# Side chains at a nanobody interface with a DUF2922 protein

The target is a DUF2922 domain-containing protein from Bacillaceae.

Target sequence: METNLELVFLATDGKTVRITVNDPKDDLNEEIIRNVMNQILTANVFETSSGASLASIKEARKISKNTEVFSL

Starting nanobody, numbered sequentially along the chain: EVQLVESGGGLVQPGRSLTLSCAASGFPIGFVKVGWYRQAPGKQRELVAAIESERTTYADSVKGRFTISRDNAKNSIYLQMNSLRPEDTALYYCAIILLVQDDDGDPFYLHYWGQGTQVTVSS

Every structure and every verdict on binding here comes from computation, and none from experiment.

## CDR2 and CDR1 along target residues 22 to 40

Q: What does E52->N + S53->I do to the starting binder, our first baseline?

A: The pair is expected to reduce affinity. Binder N52 keeps the hydrogen bond to the backbone of target N22 but stops packing against that residue. Binder I53 rests on target P24 and K25 and, having no hydroxyl, loses serine's hydrogen bond to the backbone of target D23. Either loss could matter.

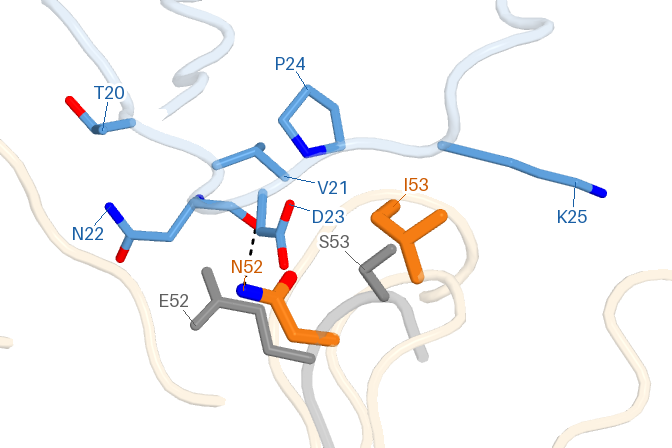
Binder E52->N + S53->I beside target N22 to K25, with old side chains gray, new ones orange and target residues blue. Here and below, any dashes link polar atoms that lie close in one sampled model; the description keeps to bonds found in a majority of the models.

Q: How does S53->E + D104->W compare with the start?

A: It comes out behind in the prediction. Binder E53 touches target D23 and P24 but lacks the backbone hydrogen bond, and it puts one acid beside another. In CDR3, W104 still lies against target K15 but cannot form aspartate's salt bridge. Both changes are plausible costs.

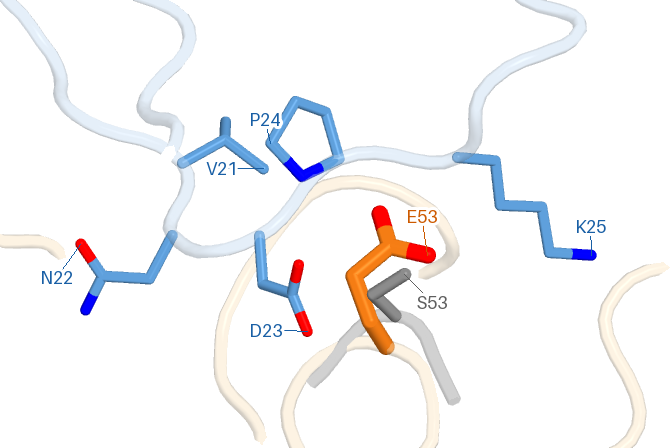
Binder S53->E beside target D23, P24 and K25.

Q: What about F31->I + E52->H?

A: The modelled interaction gets weaker. Binder F31 reaches a hydrophobic patch of target L28, I32 and V36, whereas the smaller I31 reaches only V36. Binder H52 keeps glutamate's contacts with target N22. That points toward the lost ring, though the pair does not isolate it.

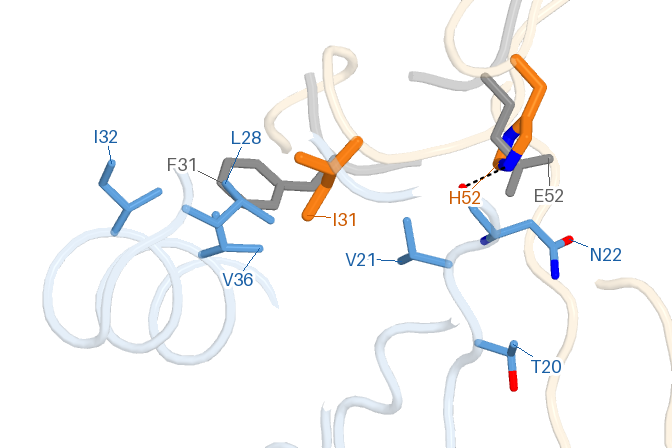
Binder F31->I + E52->H with target N22, L28, I32 and V36.

Q: Where does P28->T + F31->Y, both in CDR1, leave us?

A: This design is expected to enhance affinity and becomes the baseline. Binder P28 packs against target V36 and Q39; T28 instead hydrogen-bonds to Q39 through backbone and side chain. Binder Y31 keeps the hydrophobic patch, extends to target K25 and D27, and hydrogen-bonds to D27. Tyrosine seems suited to a greasy surface with a polar rim, but either substitution could supply the gain.

Elsewhere, binder F27 gains contact with target Q39, while binder Y112 loses its hydrogen bond to the backbone of target V45.

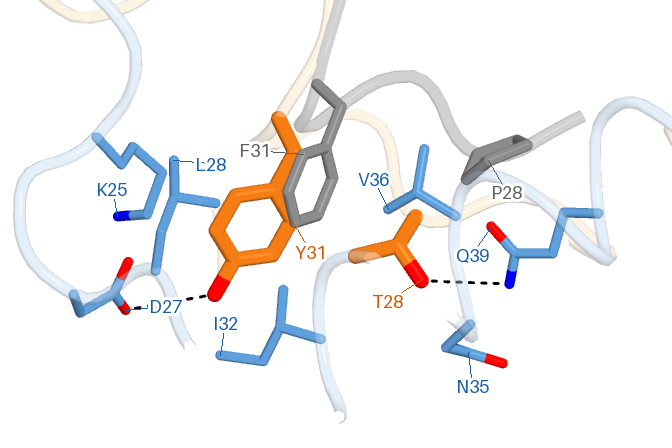
Binder P28->T + F31->Y with target D27, L28, I32, V36 and Q39.

Q: With T28 and Y31 carried forward, what follows from F27->S + S53->Q?

A: The design is far less likely to bind, by the model. No reliable placement emerges, so there are no new contacts to read. In the baseline, binder F27 lies on target Q39 and I40, and binder S53 bonds to the backbone of target D23. Removing both ring and hydroxyl may undermine both loops.

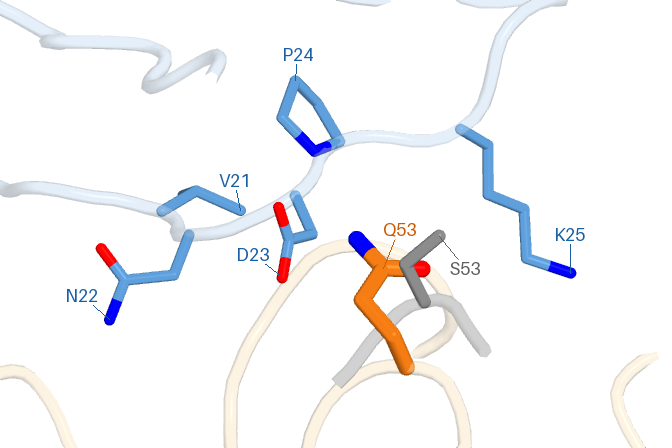
Binder S53->Q with target N22, D23 and P24.

Q: How does T28->W + Y112->H fare?

A: Predicted affinity is about the same, so the baseline stays. Binder W28 keeps the backbone hydrogen bond to target Q39 and exchanges the side-chain bond for packing on target I32, N35 and Q39. Binder position 112 shifts from target A43 and V45 to V45 and F46. Gains and losses may offset each other.

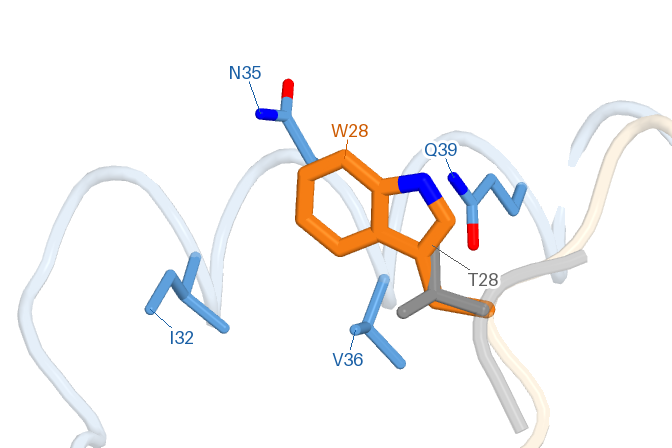
Binder T28->W beside target I32, N35, V36 and Q39.

Q: What happens with Y31->S alone?

A: It is expected to hurt severely, and the model cannot settle on a bound arrangement. Serine retains a hydroxyl but lacks the ring that covers target L28, I32 and V36 and carries that hydroxyl out to target D27. Together with the isoleucine design, this suggests that binder position 31 needs aromatic bulk.

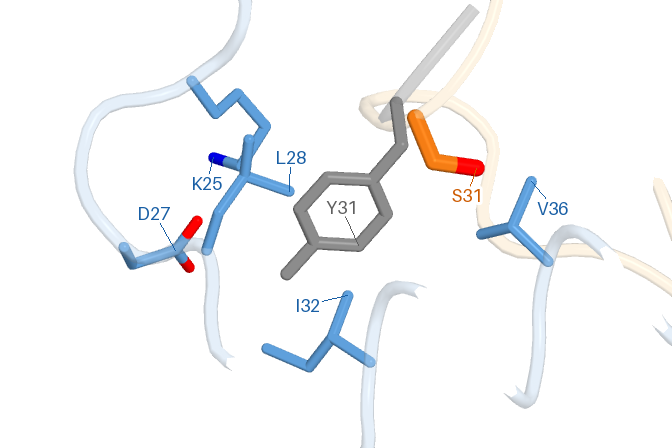
Binder Y31->S, laid onto the baseline's pose, with target D27, L28, I32 and V36.

## CDR3 and CDR2 at the target strand and nearby loops

Q: What does the model make of E52->R + Q101->R?

A: The design falls behind the baseline in the prediction. Binder R52 gains a salt bridge with target D23 but loses the hydrogen bond to the backbone of target N22. Binder R101 keeps its backbone pairing with target R18, yet replaces glutamine's side-chain hydrogen bond with a positive charge beside that arginine. Repulsion and lost bonds may outweigh the new bridge.

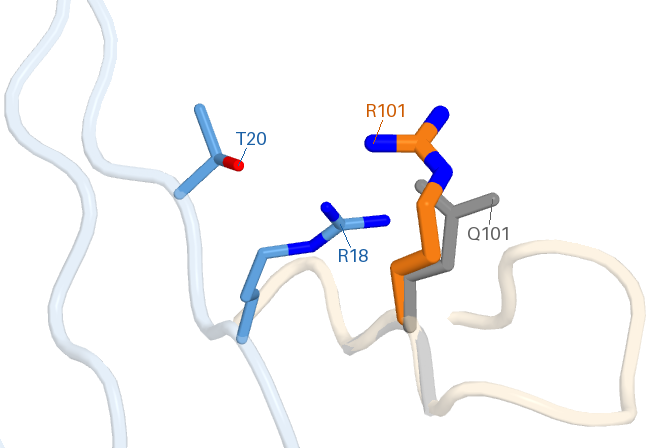
Binder Q101->R beside target R18 and T20.

Q: And Y112->V?

A: The modelled interaction is essentially unchanged, and tyrosine stays. Binder Y112 lies against target A43 and V45, while valine only grazes V45. Since histidine also appears here in a neutral design, this packing probably contributes little.

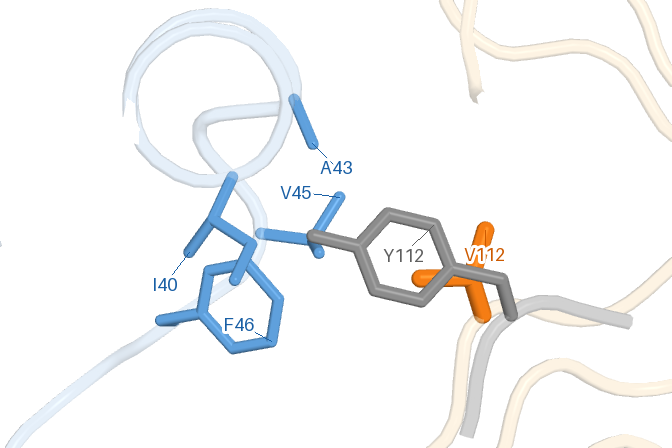
Binder Y112->V near target A43, V45 and F46.

Q: What is the effect of V100->M + G105->N?

A: The prediction is about level, and neither substitution is kept. Binder V100 contacts target I19 and F46; methionine contacts target V17 and I19, swapping one hydrophobic partner for another. Binder position 105 only brushes target S49 with either residue, so it appears peripheral.

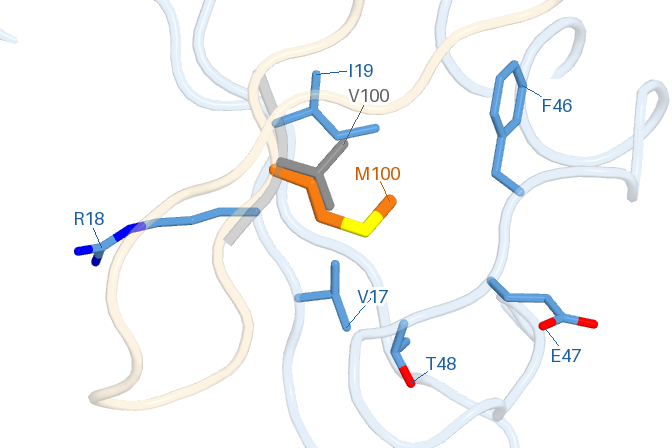
Binder V100->M among target V17, I19 and F46.

Q: How does S53->T compare?

A: Expected affinity hardly moves, so serine remains. Threonine preserves the hydrogen bond to the backbone of target D23 and touches target K25 in place of P24. Isoleucine, glutamate and glutamine here all belong to designs that fall behind. A small hydroxyl therefore seems preferred, although each of those designs carries a second substitution.

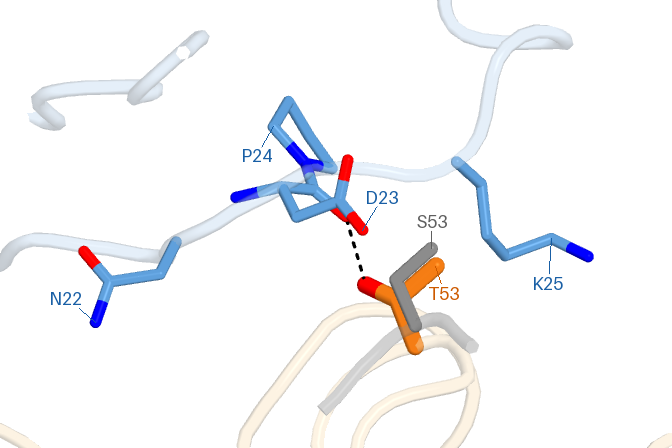
Binder S53->T beside target D23, P24 and K25.

## CDR1 between the target loop and helix

Q: What do we get from G30->E + D106->P?

A: The modelled interaction gets stronger, and both substitutions enter the baseline. Binder G30 scarcely reaches target K25, whereas E30 packs against it and forms a salt bridge, despite the nearby negative charge of target D27. Binder position 106 has no lasting target contact before or after, though proline might stiffen CDR3.

Within that loop, binder D104 gains a hydrogen bond to target S50, and binder D103 loses its backbone pairing with target T16. The salt bridge is an appealing explanation, but the credit cannot be divided.

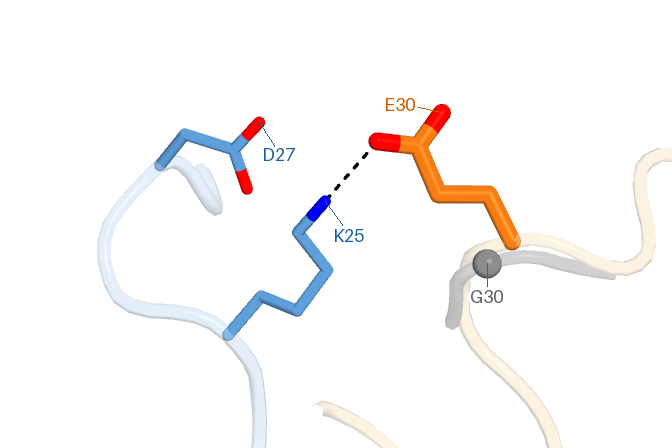
Binder G30->E beside target K25 and D27.

Q: On this baseline, what does F27->T do?

A: It is expected to reduce affinity. Binder T27 still touches target Q39 and adds a hydrogen bond to it, but loses phenylalanine's contact with target I40. Covering that hydrophobic helix residue appears to be worth more than the added polar bond.

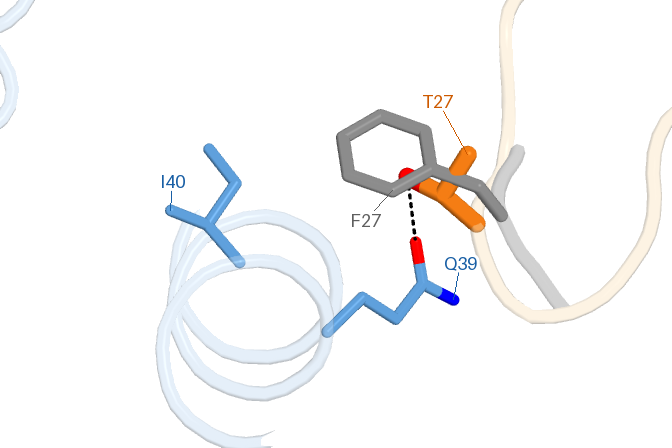
Binder F27->T beside target Q39 and I40.

Q: What if the substitutions are F27->Y + E30->D?

A: By the model, this design is less likely to bind. Binder Y27 retains the contacts with target Q39 and I40. The shorter binder D30 keeps the salt bridge to target K25 and no longer sits close to target D27, but it stops packing against the lysine. That lost packing, or a poorly accommodated tyrosine hydroxyl, could be responsible; the contacts do not settle which.

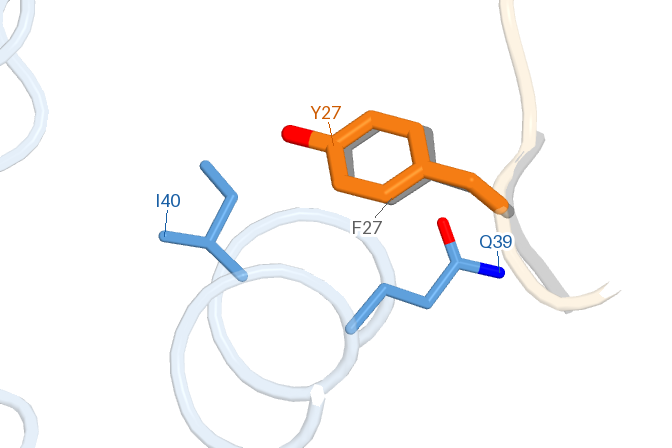
Binder F27->Y beside target Q39 and I40.

## The leucines of CDR3

Q: What comes of L110->A?

A: It comes out ahead in the prediction and joins the baseline. Alanine touches target F46 just as leucine does, and binder F108 now packs there too. Binder D104 adds packing on target S50, while binder D103 loses contacts with target K15 and T16. The smaller side chain may leave room for the binder's F108 ring to meet target F46.

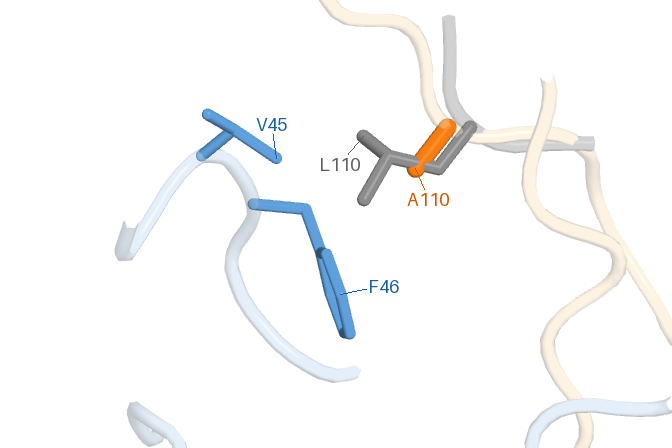
Binder L110->A beside target V45 and F46.

Q: With A110 in place, how does L99->F fare?

A: It is expected neither to help nor to hurt, and leucine stays. Either residue pairs with target T20 through a backbone-to-backbone hydrogen bond. That bond needs no particular side chain, which probably explains the tolerance.

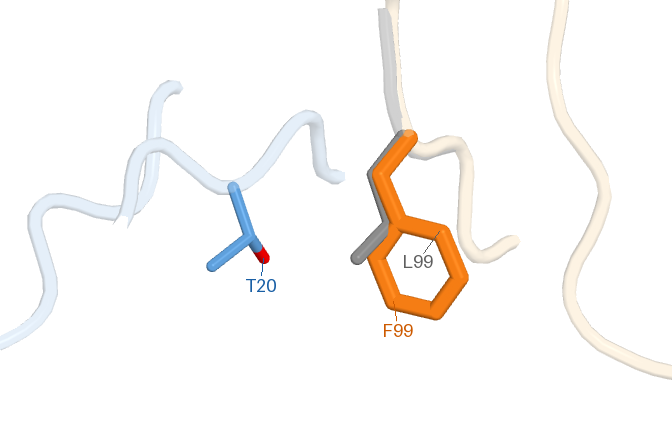
Binder L99->F beside target T20.

## The whole interface

The best design of the series carries P28->T + G30->E + F31->Y + D106->P + L110->A. It comes out far ahead of the start in the prediction, with a confidently modelled interface.

Its sequence: EVQLVESGGGLVQPGRSLTLSCAASGFTIEYVKVGWYRQAPGKQRELVAAIESERTTYADSVKGRFTISRDNAKNSIYLQMNSLRPEDTALYYCAIILLVQDDDGPPFYAHYWGQGTQVTVSS

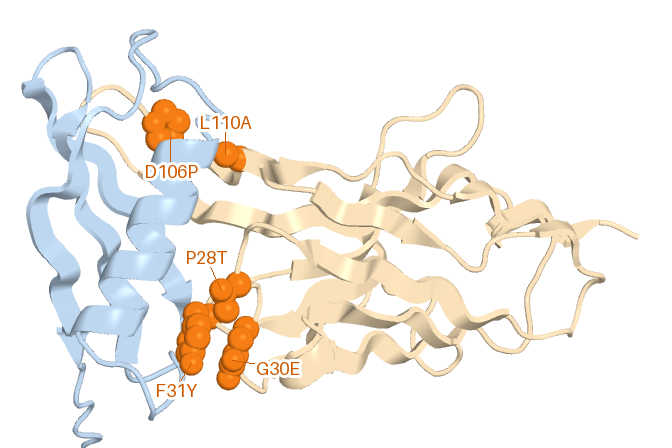
The final complex, with the target pale blue, the binder pale orange and side chains that differ from the start as orange spheres.

The predictions favor aromatic anchors in the binder's CDR1: F27 against target Q39 and I40, and Y31 across target L28, I32 and V36, bonding to target D27. Around them, they favor binder T28 facing target Q39 and binder E30 facing target K25, though each arrives as part of a pair.

In CDR2, they favor keeping E52 beside target N22 and a small hydroxyl at position 53 for the backbone of target D23. In CDR3, the preferred design pairs its backbone with target R18 and T20, offers acidic D104 to target K15, carries P106, and places a small residue at 110 beside target F46. Binder positions 99, 100, 105 and 112 appear tolerant of the substitutions tried.

Above all, the predictions argue against shrinking the binder's rings at 27 and 31. Less firmly, because the evidence comes from paired substitutions, they argue against giving up CDR2's hydrogen bonds to the target backbone, removing the charge at binder 104, or setting a positive charge beside target R18.